# Design review: a minibinder against an Actinomycetes ASCH domain

The binder covered a mixed surface of an ASCH domain-containing protein from Actinomycetes: one helix face, nearby strands, and loops bearing hydrophobic and basic side chains.

Target sequence: MPRLMSVSLTEAAVVARTKTVTRRMGWLNLKDGDRLTLCRKVMGRKKGEPLVRIVDVEIVSVRREPLWLITPPEVAREGFPDWSPATFIEFFCASHKGCLPDSLVTRIEWRYIETDRQDNAQ

Starting binder, 67 residues in three helices: SLNMSPKAFVKMFAQEAEAELKKQREEYKGEPKEFKKELEDLKAKVKNQSDLPDQVVDVIDKFIAQV

Here is the predicted structure of the unmutated complex.
């Protein structure tokens, strides 16, 4: 069963398939070829409410790199097309205690796996 | 997109989490120990599966401590 990853901040970009990269502090054992299921919403779910799966992805690249290496095209691919790299870095560091621009992060890149039985009409 | 600084944006998520958890606490009908367990499970999901800011985890911890 694929690991679950919530994309609470960037759900719209996942639905549009424009998000293809994410940076996380952890996920150190993720490898090329692994599969993830991207899910919506963690906060505010009622007890017993089913997890809403958006789409499966296959990891095409995983690497550790300094946060500051992010480029303008990758900020858009992160799901923030209106942000500069400086704005993204500031947001990332504000969101992760102890993270600085030169901190190593796990850069995860994926491709979308589309299935005919997934009714993405939502 | 919102015209907010990144720090204001992070604060917004923490405020929304606090409002949601206050509502859940007020509506909770079970034993306090069971509510604490649900908060611990939520914390694990936020930490291990989500992209939510660490400040949301801090809010969850505040509510756990109050039980």
């Amino acid at each position: 069963m694929p690991r679950l990853m919530s994309v609470s901040l960037t759900e719209a970009a996942v639905v549009a398939r424009t998000k293809t990269v994410t940076r996380r502090m952890g996920w150190l054992n993720l490898k090329d070829g692994d599969r993830l299921t991207l899910c919506r919403k963690v906060m505010g779910r009622k007890k017993g409410e089913p997890l809403v799966r958006i789409v499966d992805v296959e990891i095409v690249s995983v690497r550790r790199e300094p946060l500051w290496l992010i480029t303008p095209p990758e900020v858009a691919r992160e799901g923030f097309p209106d942000w500069s790299p400086a704005t993204f870095i500031e947001f990332f560091c504000a969101s992760h205690k102890g993270c600085l621009p030169d901190s190593l992060v796990t850069r995860i890149e994926w491709r979308y796996i589309e299935t005919d039985r997934q009714d993405n009409a939502q | 997109s919102l015209n907010m600084s990144p720090k204001a944006f992070v604060k917004m998520f923490a405020q929304e989490a606090e409002a949601e958890l206050k509502k859940q606490r007020e509506e909770y009908k079970g034993e306090p120990k069971e509510f604490k367990k649900e908060l611990e499970d939520l914390k694990a999901k936020v930490k291990n599966q989500s992209d939510l800011p660490d400040q949301v985890v801090d809010v969850i911890d505040k509510f756990i401590a109050q039980v």

Every structure and effect described here was computed, not measured. Each design was made from and compared with the reference, the best design so far, and only edits that improved on it were carried forward.

## 1. Lys33 to Glu

Binder Lys33, in helix 2, had no stable contact with the target. Against the reference, the edit was predicted to be about equivalent. Glutamate also found no partner, which probably made the charge reversal harmless, although binder Val56 gained contact with target Met43.

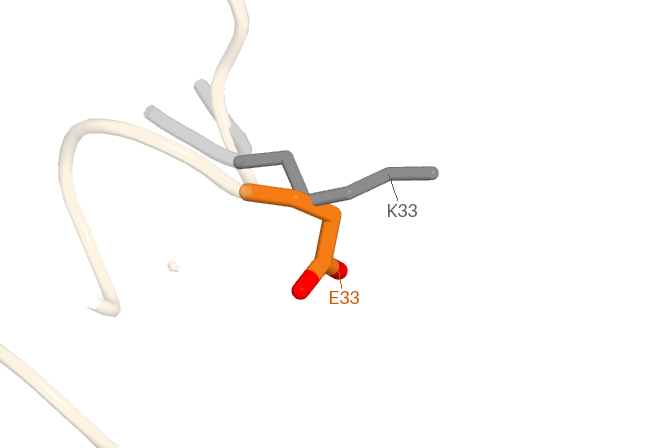
Lys33 to Glu, old side chain gray and new orange, with no target residue (blue in other close-ups) near enough to draw. Dashes in these pictures mark polar contacts in a single prediction; a bond that most other predictions lack is treated as absent in the text.

## 2. Lys45 to Phe

Binder Lys45, in helix 2, sat near the like charge of target Arg45. With phenylalanine, the binder's predicted hold was far stronger, and this design became the reference. The ring packed against target Leu4, Val42 and Leu51, while binder Gln49 gained contacts with target Leu4 and Trp27. Hydrophobic burial and relief of repulsion probably both contributed.

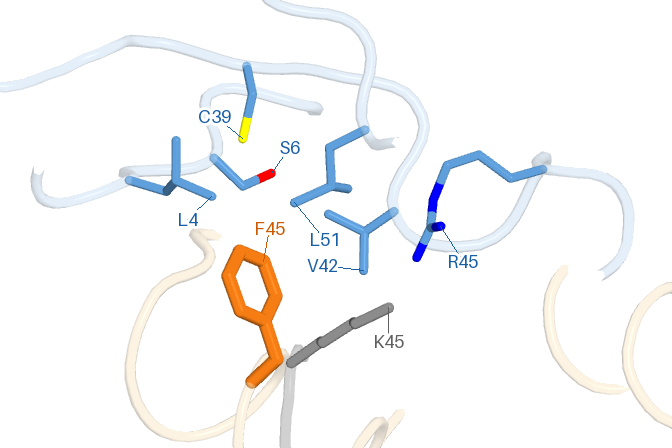
Lys45 to Phe beside target Leu4, Val42, Arg45 and Leu51.

## 3. Glu38 to Asp

Binder Glu38, in helix 2, formed a salt bridge with target Lys47. For the aspartate design, computed association was favored over the reference, and the edit was kept. The shorter side chain had no lasting target contact, and binder Pro6 lost target Thr87. These contacts did not explain the gain.

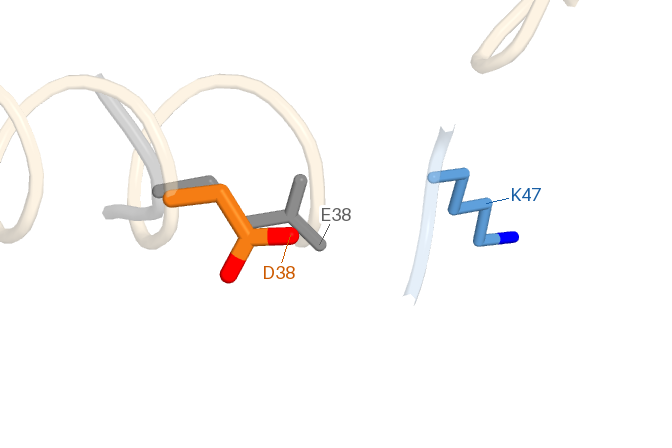
Glu38 to Asp near target Lys47.

## 4. Leu42 to Ser

Binder Leu42, in helix 2, rested against target Val42 and Met43. With serine, binding was expected to weaken sharply. Serine only grazed target Gly44, and helix 1 contacts shifted along that loop. A small polar group probably could not cover the hydrophobic pair.

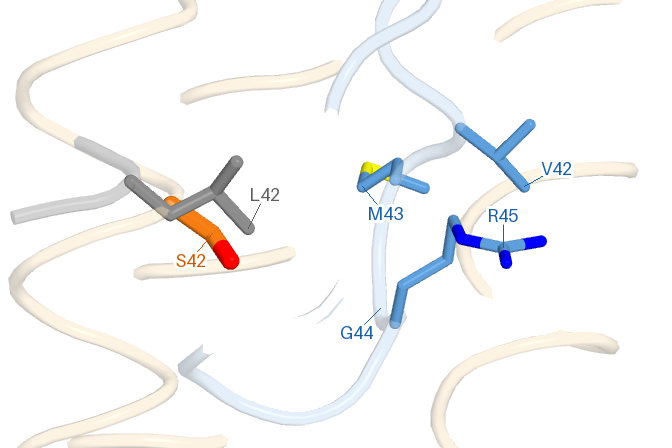
Leu42 to Ser with target Val42, Met43, Gly44 and Arg45.

## 5. Gln49 to Leu

Binder Gln49, in helix 2, hydrogen-bonded to the backbone of target Leu4 and Ser6 and lay against Trp27. Relative to the reference, leucine was predicted to be far worse. The Ser6 and Trp27 contacts survived, but the Leu4 bond vanished, as did binder Phe45's packing there. The side-chain amide apparently secured this strand in a way leucine could not.

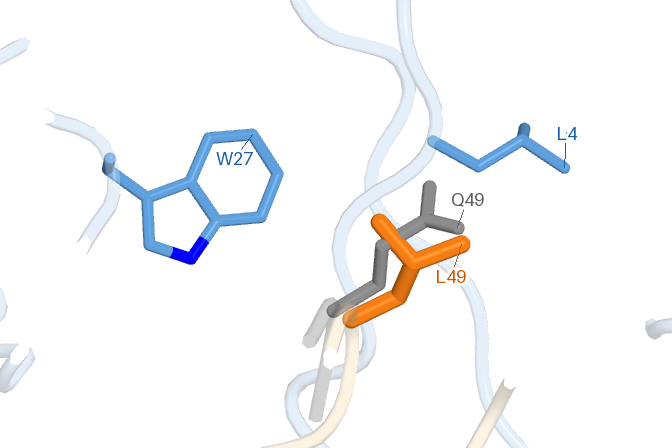
Gln49 to Leu beside target Leu4 and Trp27.

## 6. Phe9 to Pro

Binder Phe9, in helix 1, met target Trp83 and Phe91. In the proline design, the modelled hold was far weaker. The binder could not be placed reliably. Proline removes both the aromatic ring and a backbone hydrogen-bond donor, so packing and helix stability may both have suffered.

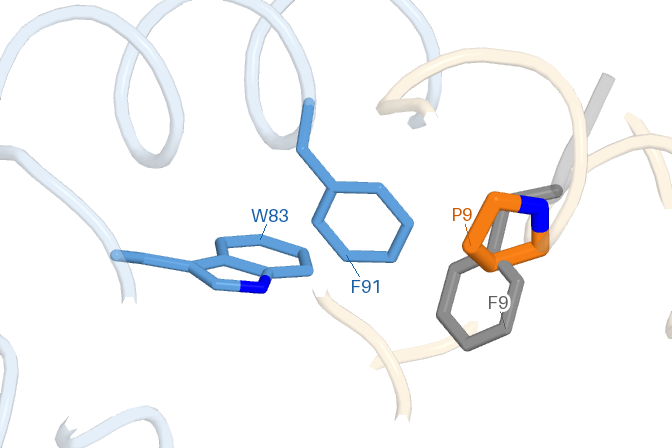
Phe9 to Pro with target Trp83 and Phe91.

## 7. Phe13 to Ile

Binder Phe13, in helix 1, touched target Leu9. With isoleucine, predicted association was favored, making this design the reference. Ile13 reached both target Leu9 and Phe91, and binder Leu52 gained target Leu9 and Met43. The smaller hydrophobic side chain may have let the surfaces settle closer.

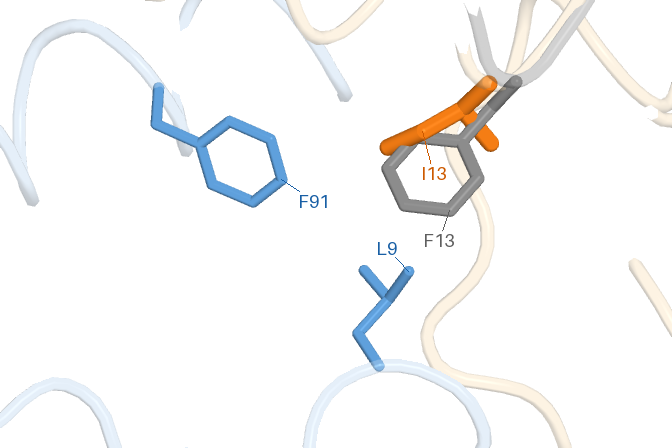
Phe13 to Ile with target Leu9 and Phe91.

## 8. Ser50 to Leu

Binder Ser50, in the loop after helix 2, hydrogen-bonded through its backbone to target Arg24. Once leucine was introduced, binding was expected to weaken greatly. That bond persisted, but neighboring binder Asp51 and Leu52 lost packing against target Ser8 and Val42, respectively. The added bulk may have displaced the loop.

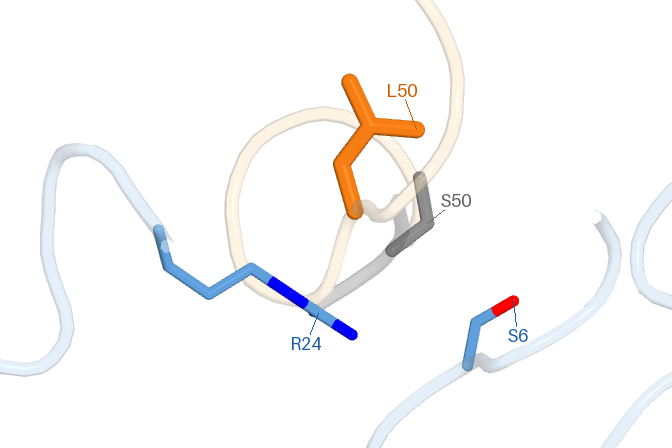
Ser50 to Leu near target Ser6 and Arg24.

## 9. Pro6 to Asn

Binder Pro6, early in helix 1, lay against target Glu90 and Phe91. Compared with the reference, asparagine was computed to be worse. It kept both contacts and added hydrogen bonds to target Thr87 and Glu90, while binder Leu2 lost target Trp83. The new bonds perhaps failed to repay the loss of proline's rigidity.

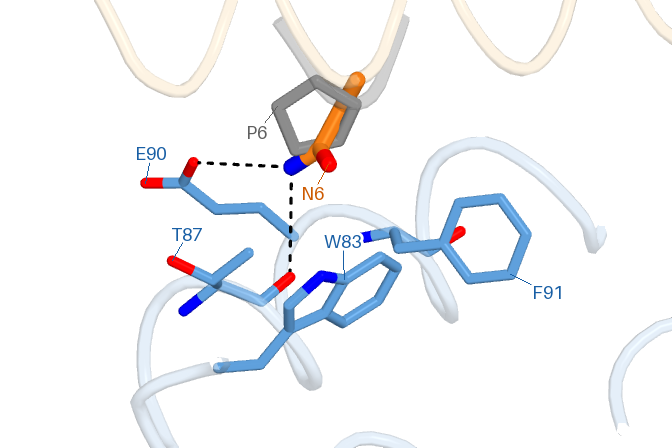
Pro6 to Asn with target Trp83, Thr87, Glu90 and Phe91.

## 10. Asp51 to Gly

Binder loop residue Asp51 nestled against target Val7, Ser8 and Leu9, hydrogen-bonding to the backbone of the latter two. In the glycine design, the predicted hold was far weaker. Glycine merely brushed target Arg24. A carboxylate suits exposed backbone amides, so its removal probably released an anchor.

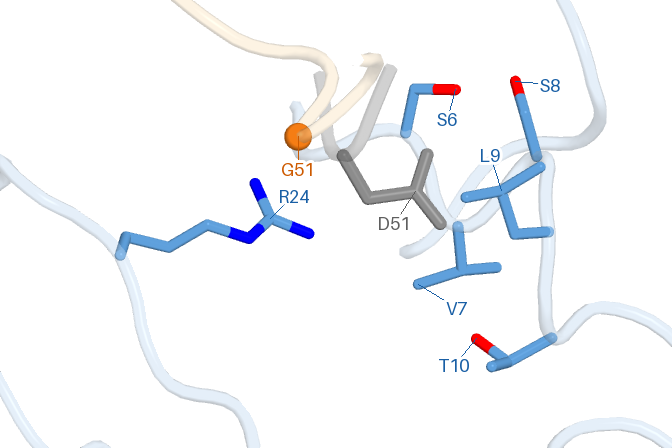
Asp51 to Gly beside target Val7, Ser8, Leu9 and Arg24.

## 11. Leu2 to Val

Binder Leu2, in the N-terminal tail, touched target Trp83. For the valine design, computed association was on par with the reference. Valine made no persistent contact, suggesting that this peripheral packing contributed little.

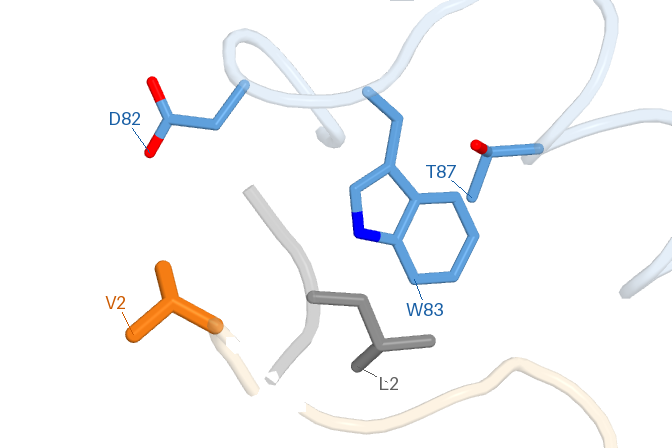
Leu2 to Val near target Asp82, Trp83 and Thr87.

## 12. Val10 to Ile

Binder Val10, in helix 1, packed against target Phe91 and Ala94. With isoleucine, binding was expected to stay about the same. Ile10 additionally reached target Ser95, but binder Ile13 lost target Phe91, possibly an even trade.

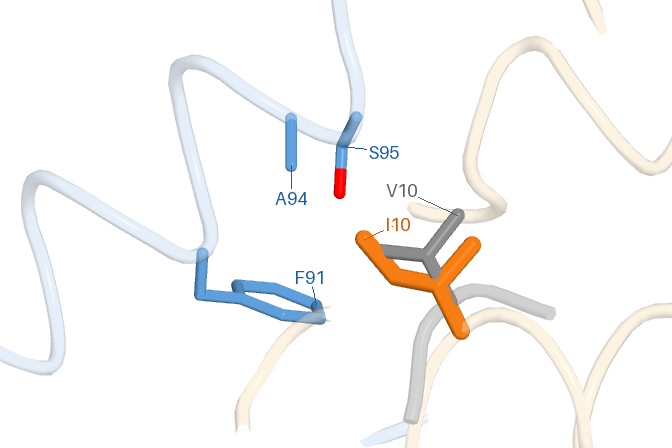
Val10 to Ile with target Phe91, Ala94 and Ser95.

## 13. Leu2 to Met

Binder Leu2, still against target Trp83, was next replaced by methionine. The prediction put this design roughly level with the reference. Methionine, like valine, did not maintain the contact, again suggesting it was dispensable.

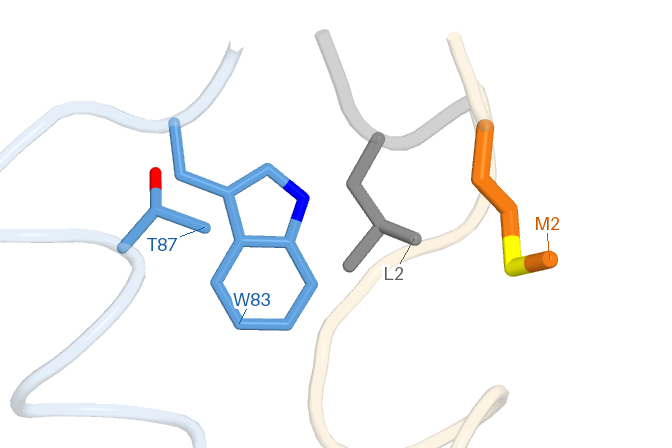
Leu2 to Met near target Trp83 and Thr87.

## 14. Asp51 to His

Histidine replaced binder Asp51, which bonded to the backbone of target Ser8 and Leu9. The binder's modelled hold was much weaker. Histidine lost both bonds and only skimmed Leu9, while binder Leu52 and Asp54 also lost packing. Together with glycine, this pointed to a need for aspartate's compact hydrogen-bond acceptor.

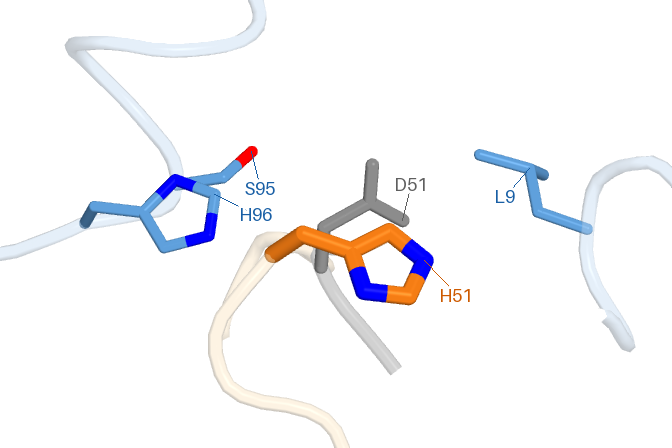
Asp51 to His, the old binder laid onto the new pose, with target Leu9, Ser95 and His96.

## 15. Pro53 to Leu

Binder Pro53, just before helix 3, rested on target Ser95. For the leucine design, predicted association was strongly disfavored. No dependable binding arrangement emerged, so the cause was uncertain, but proline may have held the loop in shape.

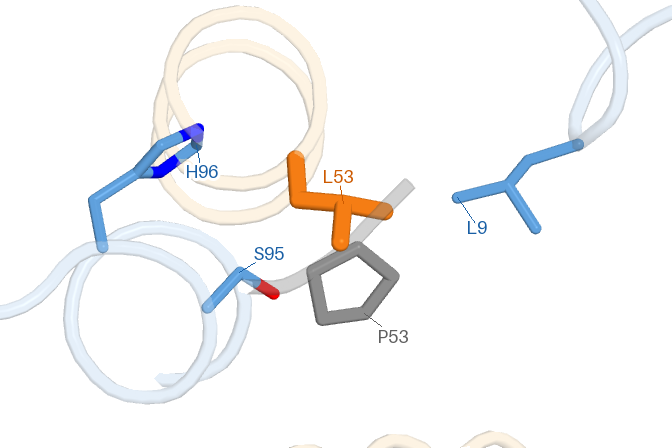
Pro53 to Leu, laid onto the reference pose, with target Leu9, Ser95 and His96.

## 16. Val46 to Asp

Binder Val46, in helix 2, made only glancing contact with target Val42 and Met43. With aspartate, binding was expected to weaken severely. Asp46 just reached target Lys41, and binder Leu42 and Phe45 both lost target Val42. A charge beside this hydrophobic cluster probably disrupted it.

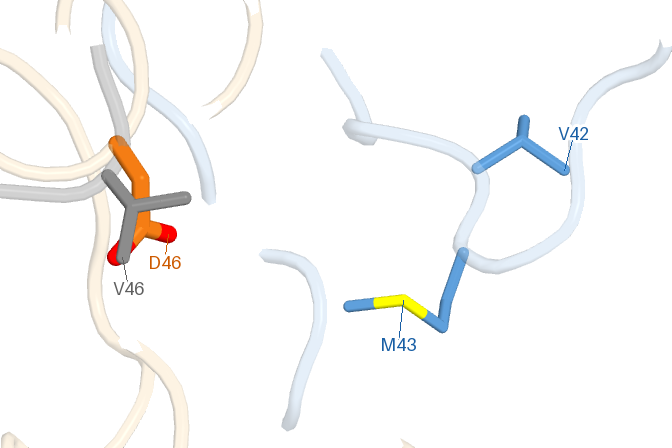
Val46 to Asp beside target Val42 and Met43.

## 17. Leu21 to Gln

Binder Leu21, in helix 1, packed against target Met43. Against the reference, glutamine was predicted to be far worse. The binder's placement became uncertain. A polar amide may have suited neither the methionine nor the packing between the binder's own helices.

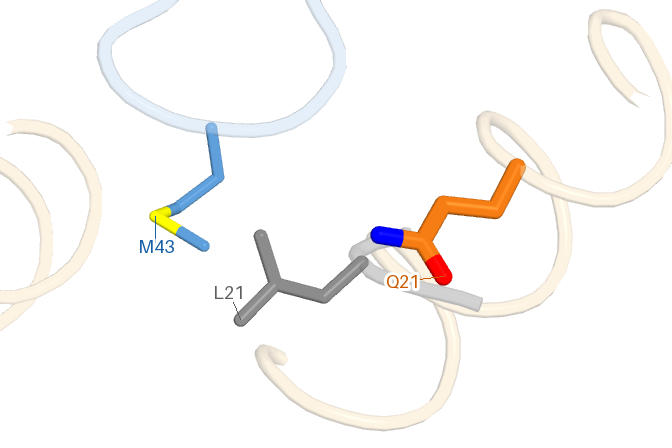
Leu21 to Gln, laid onto the reference pose, with target Met43.

## 18. Phe45 to Ser

Binder Phe45 contacted target Leu4, Ser6, Val42 and Leu51. In the serine design, the predicted hold was weaker. Only Val42 remained, and binder Gln49 lost its bond to target Leu4. Since serine also avoids lysine's repulsion, the ring's packing probably mattered in itself.

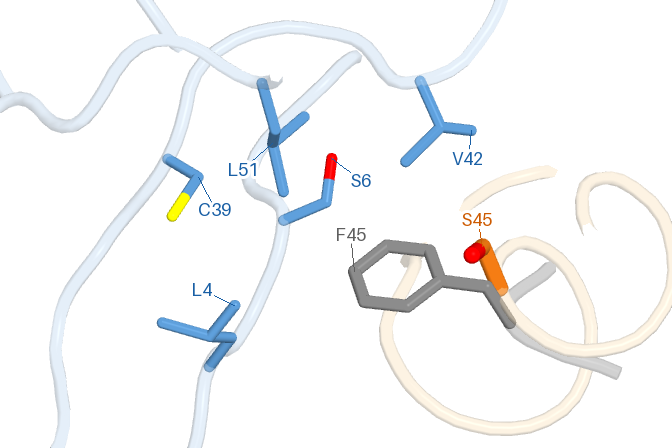
Phe45 to Ser with target Leu4, Ser6, Val42 and Leu51.

## 19. Ile13 to Leu

Binder Ile13 bridged target Leu9 and Phe91. With leucine, computed association was comparable to the reference. Both contacts remained, suggesting that size and hydrophobicity mattered more than branching.

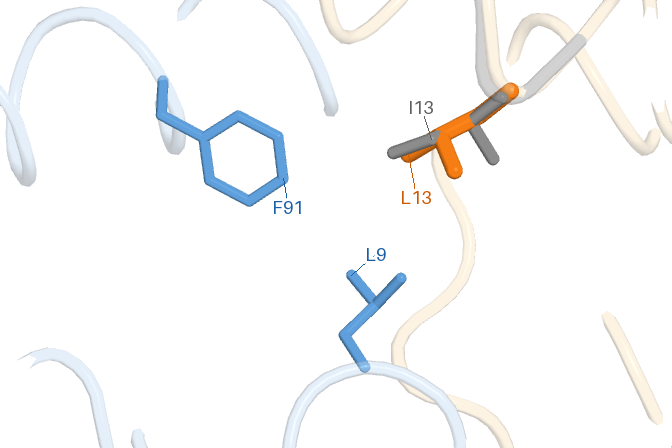
Ile13 to Leu with target Leu9 and Phe91.

## What this target wants from a binder

The best design combined Lys45 to Phe, Glu38 to Asp and Phe13 to Ile, and was predicted to bind far better than the start.

Final sequence: SLNMSPKAFVKMIAQEAEAELKKQREEYKGEPKEFKKDLEDLKAFVKNQSDLPDQVVDVIDKFIAQV

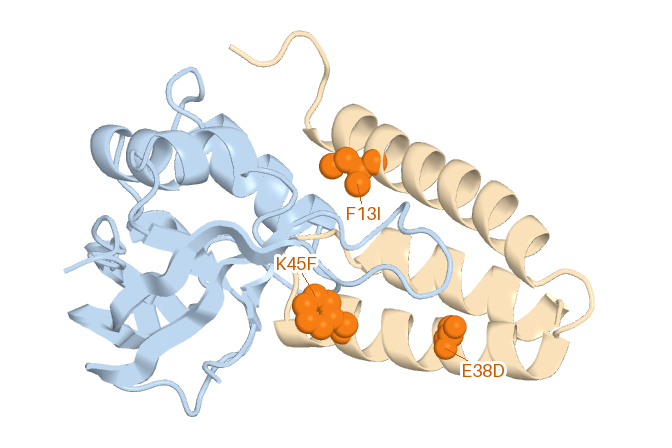
The final complex, target pale blue and binder pale orange, with side chains changed from the start as orange spheres.

The predictions favored hydrophobic cover in two areas. Around target Leu4, Val42 and Met43, they preferred an aromatic ring at binder position 45, leucines at 21 and 42, and valine at 46. Around target Leu9, Trp83 and Phe91, they preferred binder Pro6 and Phe9, with valine or isoleucine at 10 and isoleucine or leucine at 13.

They also favored polar side chains that bond to the target's backbone, an amide at binder position 49 and a carboxylate at 51, supported by a small Ser50 and a rigid Pro53. Aspartate was preferred at 38 for unclear reasons, while positions 2 and 33 tolerated the edits tried. The changes to avoid, by these predictions, were polar or charged groups in the hydrophobic areas, proline within helix 1, and replacements that disturb the binder's segment from Gln49 to Pro53.